# Side-chain choices in a minibinder against an archaeal SCP2 domain-containing protein

The target is an SCP2 domain-containing protein from Archaea.

Target sequence: MSLKCSSCGRLIETLPIQCGYSITVNNETNQWECCMEDCGMISFDEFLCNSCCTNKNIMKINKTIERLSTESEEFNEELGLLKRQVVQNTLFNSNFKYWVEFGGGEFKYGKGEIDGATIMVSCPQKTMNQILSGNLDFFKAFFNGDLKIEGDLQYALVYFYLIKLALEINKEMGGI

Starting binder sequence: QSFENMTPEEKPVYIAAMRVRAIALRIIPLYEQAEKDGDVERADALQFILDQLMIEYFEKKQFLNR

A model of the two together, with the target as the first chain:
Amino acid sequence: MSLKCSSCGRLIETLPIQCGYSITVNNETNQWECCMEDCGMISFDEFLCNSCCTNKNIMKINKTIERLSTESEEFNEELGLLKRQVVQNTLFNSNFKYWVEFGGGEFKYGKGEIDGATIMVSCPQKTMNQILSGNLDFFKAFFNGDLKIEGDLQYALVYFYLIKLALEINKEMGGI
Amino acid sequence: QSFENMTPEEKPVYIAAMRVRAIALRIIPLYEQAEKDGDVERADALQFILDQLMIEYFEKKQFLNR
Repeated sequence: MSLKCSSCGRLIETLPIQCGYSITVNNETNQWECCMEDCGMISFDEFLCNSCCTNKNIMKINKTIERLSTESEEFNEELGLLKRQVVQNTLFNSNFKYWVEFGGGEFKYGKGEIDGATIMVSCPQKTMNQILSGNLDFFKAFFNGDLKIEGDLQYALVYFYLIKLALEINKEMGGI
Repeated sequence: QSFENMTPEEKPVYIAAMRVRAIALRIIPLYEQAEKDGDVERADALQFILDQLMIEYFEKKQFLNR
């Protein structure tokens, strides 16, 4: 029995589990086998490959930042100091693209391509996930060559600083 | 493009870019430690330096890629 990603159709050979273990399908018995005894419980509404799971998490974090733009006076005020800017993010190896509009007191995002971007950000999806999760400094990603920036570098710096600020505010408000 | 194929004008820019990168890579751990320590003044100063190094590196790389 083979599992396929519900989003992209890619064959799934292993599943990420919160405990760090993998499970596999034994093709002779058509049964799930865990390589370790202490696997945590995971509820699945669907099966997603690691790439699609990563993209979903990136979009979830952007949704949180959008929510903070209205729920946090501090974050809203910072956005109000800025002219509206449009960022096109392109994540390698997943062929996934998303955009962000920030400034004028707003933070908005969406899947796909957007016209009029003045900032173009490209990196591996893992790199973006690590940055958005607070696990990798964008300076480090930039200087090691994983994070490529084209266009308005000054506002690109502001973009990443806004993300860091939002993550800090979210943590202080008891969010993830 | 390989260093050997660069013009006499490009070679000094490449060397300068590599020096900027080397400095930035040494500053980043200090910045990370300052943030972990909650040393706001030190973290802000290191962040300002990293901003300038990022700008300089970006401009030099754009020149080399023309």

All structures and outcomes described here are computed predictions, and none comes from an experiment.

## 1. Tyr31→Leu

Tyr31, on the binder's first helix, lies against target Asp137 and Phe139 and hydrogen-bonds to target Lys164. What happens when it becomes leucine?

Result: The mutant is predicted to weaken binding, so the starting design remains the current lead. No reliable bound structure emerges, but leucine cannot make the side-chain hydrogen bond, which is a plausible cost.

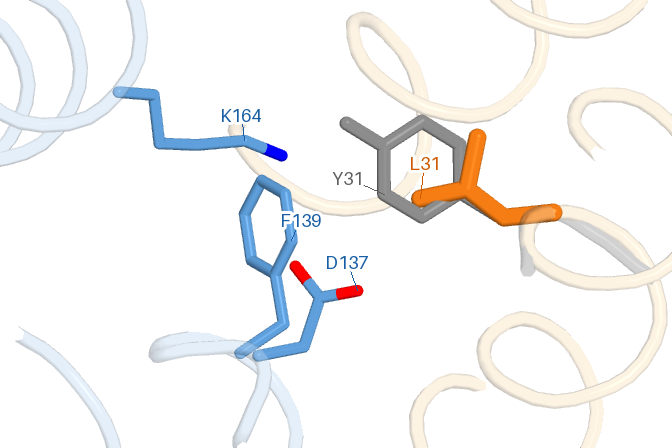
Tyr31→Leu overlaid on the earlier pose, with the old side chain in gray, the new one in orange, and target Asp137, Phe139 and Lys164 in blue. Throughout, dashed lines are the polar contacts of just the one model drawn; the description keeps to bonds found in a majority of the models.

## 2. Ile28→Asp

Binder Ile28, one turn earlier, nestles against target Phe139, Lys140 and Phe143. How does aspartate fare here?

Result: Predicted binding weakens, and the binder's placement becomes uncertain. Burying a charge beside two aromatic rings probably costs more than the nearby lysine could repay.

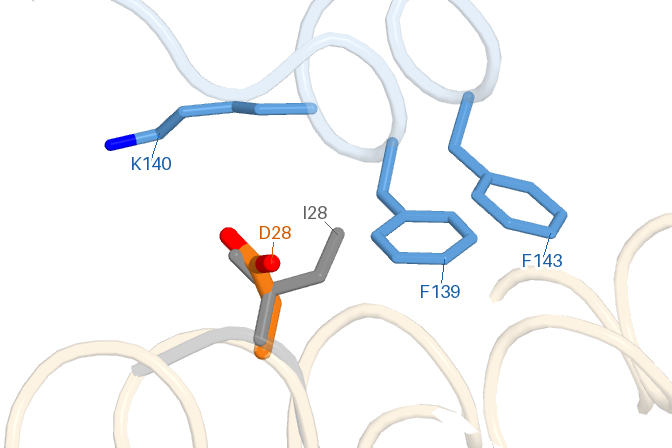
Ile28→Asp overlaid on the earlier pose, beside target Phe139, Lys140 and Phe143.

## 3. Gln47→Arg

Gln47, on the binder's second helix, touches target Phe139 and Tyr161. What does a longer, positively charged arginine do?

Result: Predicted binding is essentially unchanged, and glutamine stays. Arginine meets the same two rings, suggesting that either side chain can supply this contact.

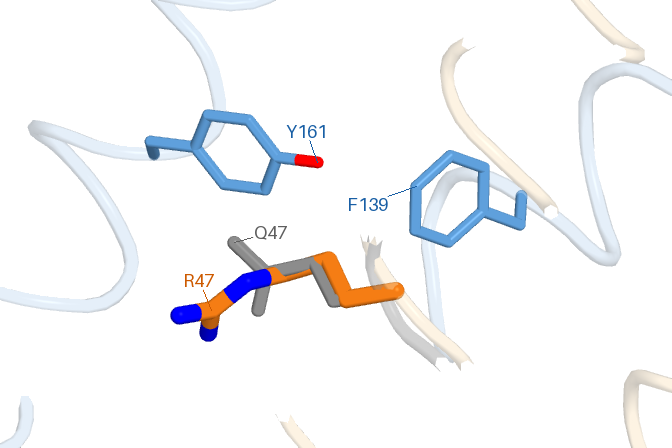
Gln47→Arg with target Phe139 and Tyr161.

## 4. Tyr31→Pro

What if binder Tyr31, with its contacts to target Asp137, Phe139 and Lys164, becomes proline?

Result: This substitution is expected to weaken binding, and it yields no dependable complex. Like leucine, proline removes the ring and its hydroxyl, and it may also distort the helix.

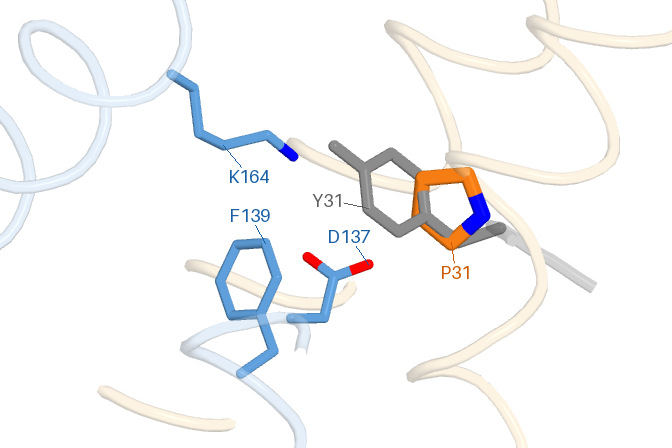
Tyr31→Pro overlaid on the earlier pose, near target Asp137, Phe139 and Lys164.

## 5. Met54→Tyr

Met54, on the binder's second helix, reaches among target Phe138, Phe139, Phe142, Phe143 and Leu157. How does tyrosine do in these aromatic surroundings?

Result: The mutant is predicted to weaken binding, with no trustworthy structure to inspect. A rigid ring with a polar tip may fit poorly where flexible methionine can adapt.

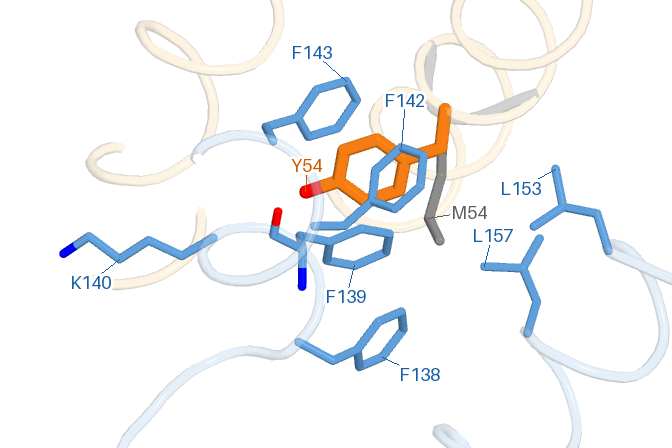
Met54→Tyr overlaid on the earlier pose, among target residues including Phe138, Phe139, Phe142 and Phe143.

## 6. Phe58→Val

Binder Phe58, a turn further along, rests on target Leu153. What follows from shrinking it to valine?

Result: Computed binding stays about level, and phenylalanine is retained. Valine touches target Phe142 and Leu153, while binder Met54 gains target Ile149. A smaller hydrophobic group seems adequate here.

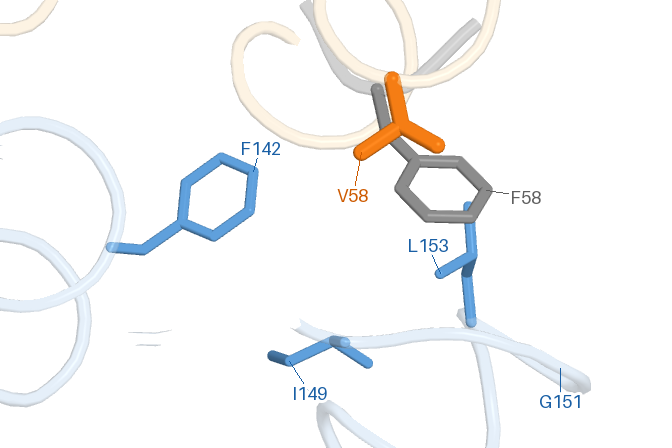
Phe58→Val with target Phe142, Ile149, Gly151 and Leu153.

## 7. Lys61→Gln

Lys61, late in the binder's second helix, makes no lasting contact with the target. What is the effect of a neutral glutamine?

Result: The substitution is predicted to strengthen binding, and this mutant becomes the current lead. Gln61 also stays off the target, although binder Phe58 gains a contact with target Ile149. Any benefit appears indirect, and the contacts do not establish its cause.

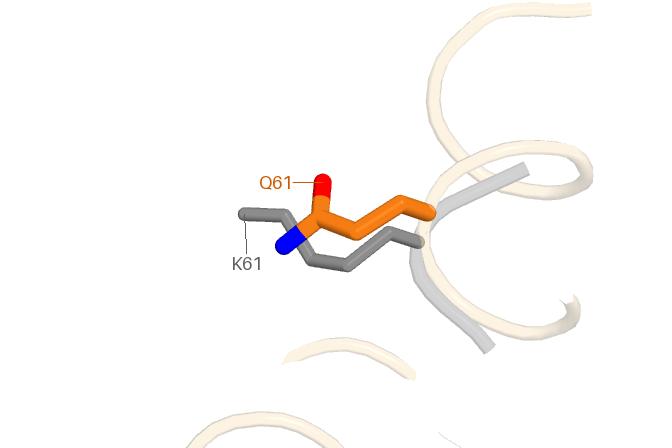
Lys61→Gln, with no target residue near enough to draw.

## 8. Met54→Ile

Binder Met54 sits among the target's clustered phenylalanines and Leu157. How does isoleucine, also hydrophobic but branched, compare?

Result: Modelled binding is weaker than in the current lead. Ile54 keeps those partners and adds target Leu153, but binder Leu25 loses a contact it has in the current lead with target Phe143. Branching near the backbone may shift how the helices settle, again suggesting that methionine's flexibility matters.

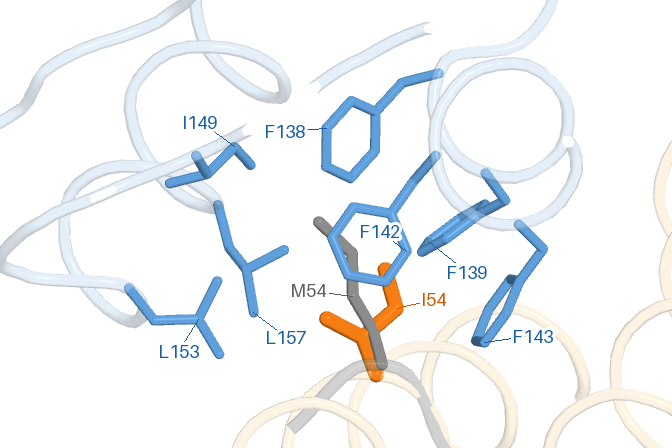
Met54→Ile among target residues including Phe139, Phe142, Phe143, Leu153 and Leu157.

## 9. Ala24→Tyr

Ala24, on the binder's first helix, sets its methyl group against target Phe143. What happens with a tyrosine there?

Result: The mutant is predicted to weaken binding greatly, and it cannot be placed on the target with confidence. The helix probably passes too close to target Phe143 to admit a ring.

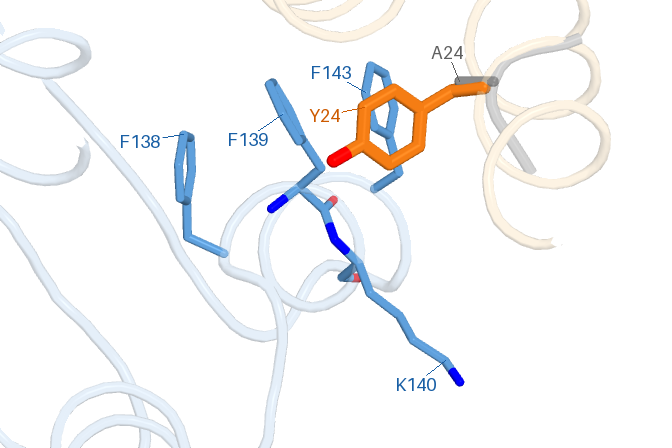
Ala24→Tyr overlaid on the earlier pose, with target Phe138, Phe139, Lys140 and Phe143.

## 10. Phe58→His

In the current lead, binder Phe58 touches target Ile149, Glu150 and Leu153. How does histidine's smaller, polar ring perform?

Result: Predicted binding weakens. His58 contacts target Phe142 and Leu153 and hydrogen-bonds to the backbone of target Ile149, while binder Leu25 parts from target Phe143. Since valine is tolerated, polarity is a likelier problem than size: the new bond may not repay taking histidine out of water.

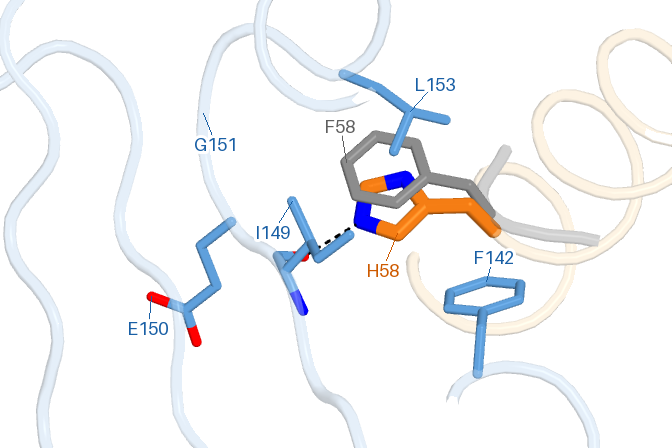
Phe58→His with target Phe142, Ile149, Glu150, Gly151 and Leu153.

## 11. Arg21→Leu

Arg21, on the binder's first helix, hydrogen-bonds to the backbone of target Phe143. What does hydrophobic leucine do in its place?

Result: A large loss of binding is predicted, and the bound arrangement is unresolved. Leucine's side chain cannot donate a hydrogen bond, so the substitution probably removes an anchor for this helix.

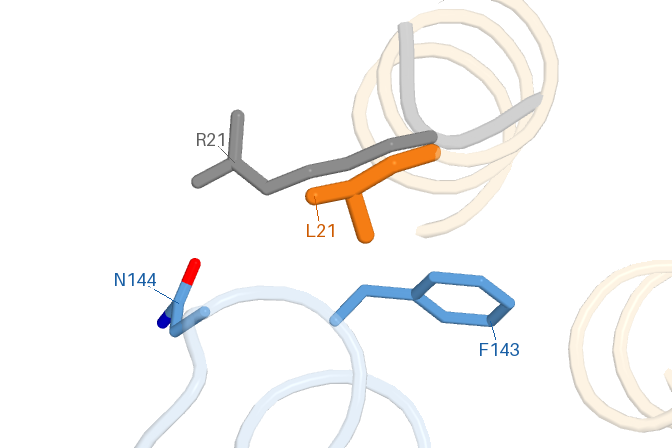
Arg21→Leu overlaid on the earlier pose, beside target Phe143 and Asn144.

## 12. Ala24→Trp

What if binder Ala24, which faces target Phe143, takes on the broad double ring of tryptophan?

Result: This is predicted to weaken binding sharply, leaving no convincing complex. As with tyrosine, crowding likely outweighs any opportunity for aromatic stacking.

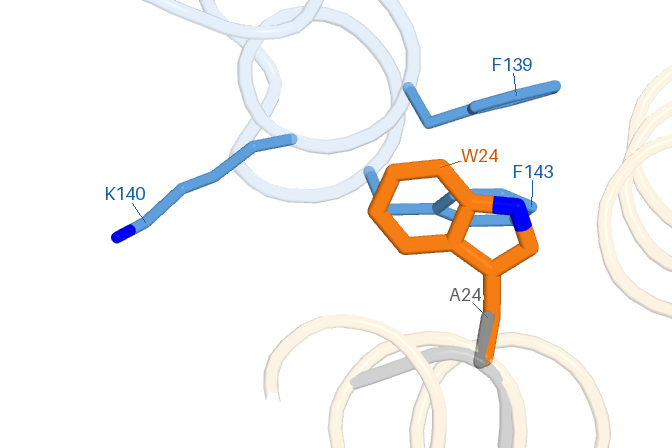
Ala24→Trp overlaid on the earlier pose, with target Phe139, Lys140 and Phe143.

## 13. Ala24→Leu

Leucine offers hydrophobic surface without a ring. How does it compare with binder Ala24 against target Phe143?

Result: Computed binding is much weaker, and the binder's position is again uncertain. Even a medium-sized aliphatic side chain appears to exceed the available space.

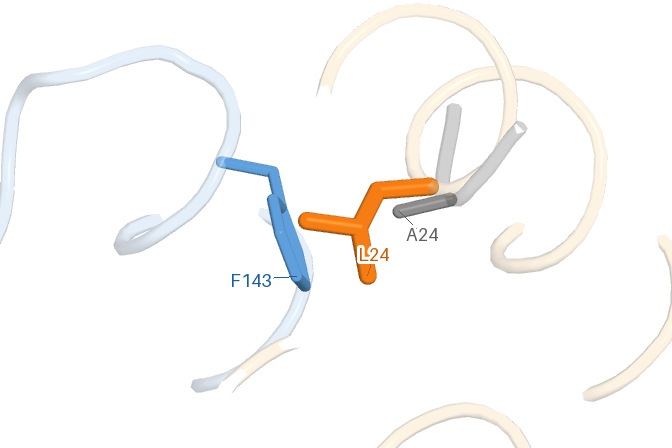
Ala24→Leu overlaid on the earlier pose, next to target Phe143.

## 14. Ala24→Met

Methionine is unbranched and can adopt many shapes. What happens when it replaces binder Ala24 beside target Phe143?

Result: It too is predicted to weaken binding severely, without a reliable bound structure. Four different larger residues share this outcome, which points to size as the constraint.

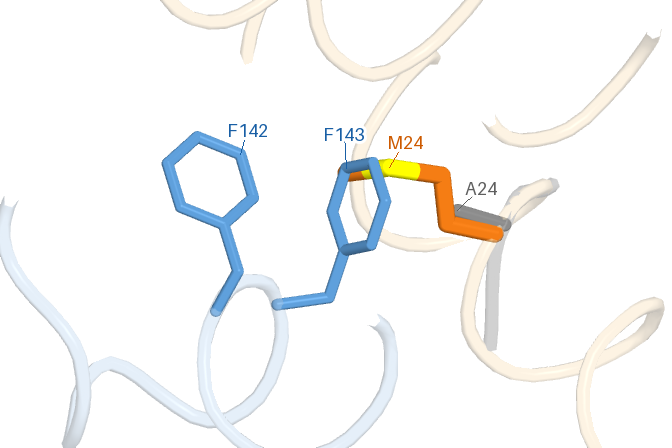
Ala24→Met overlaid on the earlier pose, with target Phe142 and Phe143.

## 15. Asp51→Glu

Asp51, on the binder's second helix, leans on target Tyr161 and hydrogen-bonds to it. What comes of glutamate, with the same charge and one more methylene group?

Result: The substitution is predicted to strengthen binding greatly, and it joins Gln61 in the current lead. Glu51 keeps both interactions with target Tyr161 and also reaches target Phe139. The extra length probably adds nonpolar contact while letting the carboxylate hold its hydrogen bond comfortably.

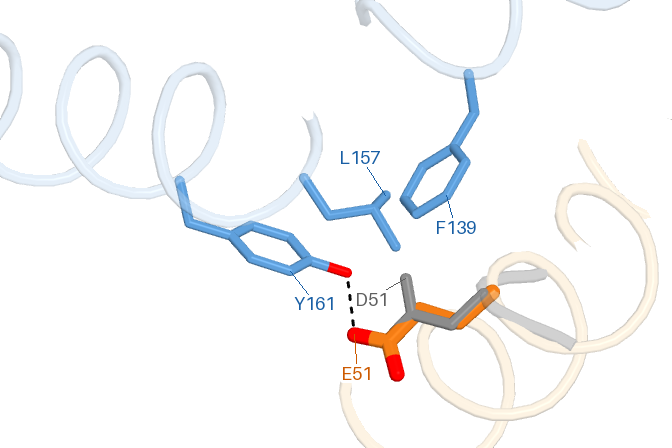
Asp51→Glu with target Phe139, Leu157 and Tyr161.

## 16. Glu51→Phe

Binder Glu51 now touches target Phe139 and Tyr161, hydrogen-bonding to the latter. How does phenylalanine fare beside these rings?

Result: Modelled binding weakens, so glutamate stays. Phe51 meets target Phe138, Phe139 and Leu157 but leaves Tyr161. Binder Met54 gains target Phe138, whereas binder Ile28, Tyr31 and Gln47 lose target Phe143, Asp137 and Tyr161, respectively. Binder Glu32 and Glu35 also approach the like charges of target Asp137 and Glu168. The lost hydrogen bond and disturbed neighbors likely outweigh the new hydrophobic contacts.

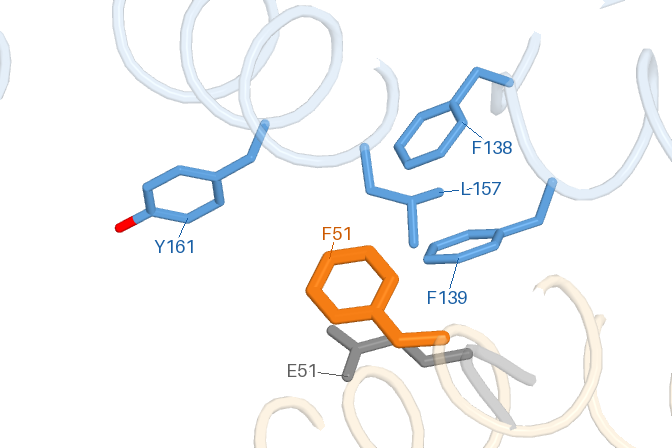
Glu51→Phe with target Phe138, Phe139, Leu157 and Tyr161.

## 17. Ile23→Glu

Ile23, on the binder's first helix, has no persistent partner on the target. What does a charged glutamate change?

Result: The mutant is predicted to strengthen binding and takes over as the current lead, keeping Glu51 and Gln61. Glu23 has no regular target partner either, so contacts do not explain the gain. A polar residue may simply suit a position away from the interface.

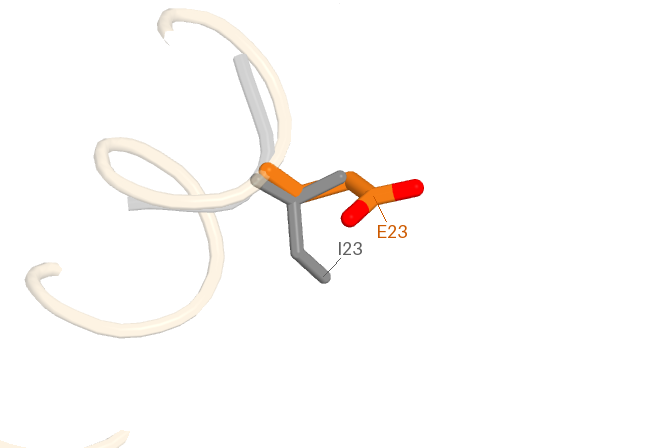
Ile23→Glu, with no target residue close enough to show.

## 18. Leu50→Phe

Leu50, on the binder's second helix, lies against target Phe139. What happens when it becomes phenylalanine?

Result: Predicted binding drops steeply, and leucine is kept. Phe50 still touches target Phe139, and binder Met54 gains target Phe138. However, binder Ile28 loses target Phe139 and Phe143, and binder Tyr31 loses target Asp137. The bulkier ring may wedge the first helix away from the target.

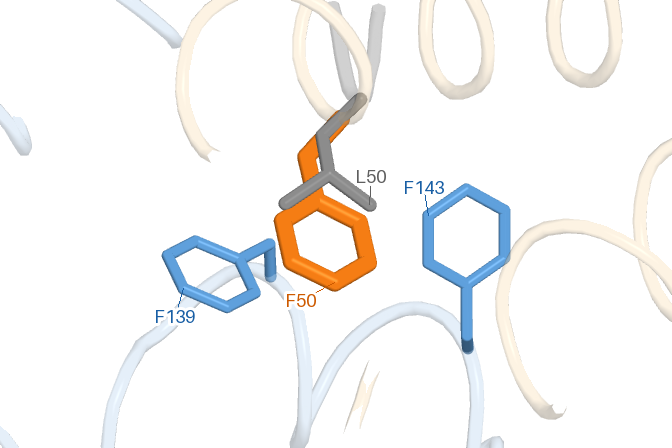
Leu50→Phe with target Phe139 and Phe143.

## The final design

The best design overall carries Ile23→Glu, Asp51→Glu and Lys61→Gln. It is predicted to bind far more strongly than the starting design, and its interface is modelled with confidence.

Final binder sequence: QSFENMTPEEKPVYIAAMRVRAEALRIIPLYEQAEKDGDVERADALQFILEQLMIEYFEKQQFLNR

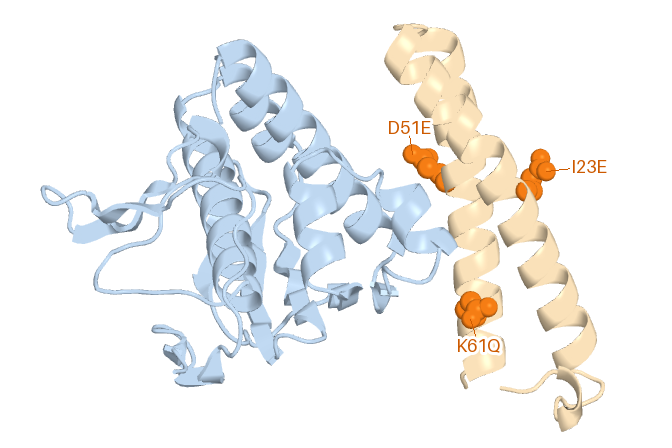
The whole final complex, with the target in pale blue, the binder in pale orange, and the side chains that differ from the start as orange spheres.

## What this target wants from a binder

The predictions favor a closely fitted hydrophobic face over target Phe139, Phe142 and Phe143. On the binder, that means a tiny alanine at 24, a nonpolar isoleucine at 28, leucine rather than phenylalanine at 50, and flexible methionine at 54. Binder position 58, near target Leu153, accepts phenylalanine or valine but is less suited to polar histidine.

Around this core, the predictions favor side chains with the reach to form hydrogen bonds: binder Arg21 to the backbone of target Phe143, binder Tyr31 to target Lys164, and binder Glu51 to target Tyr161. Glutamine and arginine serve about equally at binder position 47. Away from the interface, binder Glu23 and Gln61 are preferred, for reasons that remain unclear.

The changes to avoid, by these predictions, are enlarging Ala24, putting rings at 50 or 54, placing an acid at 28, and trading the hydrogen bonds at 21, 31 or 51 for hydrophobic side chains. Although this target surface is rich in aromatic residues, it appears to reward fit more than added bulk.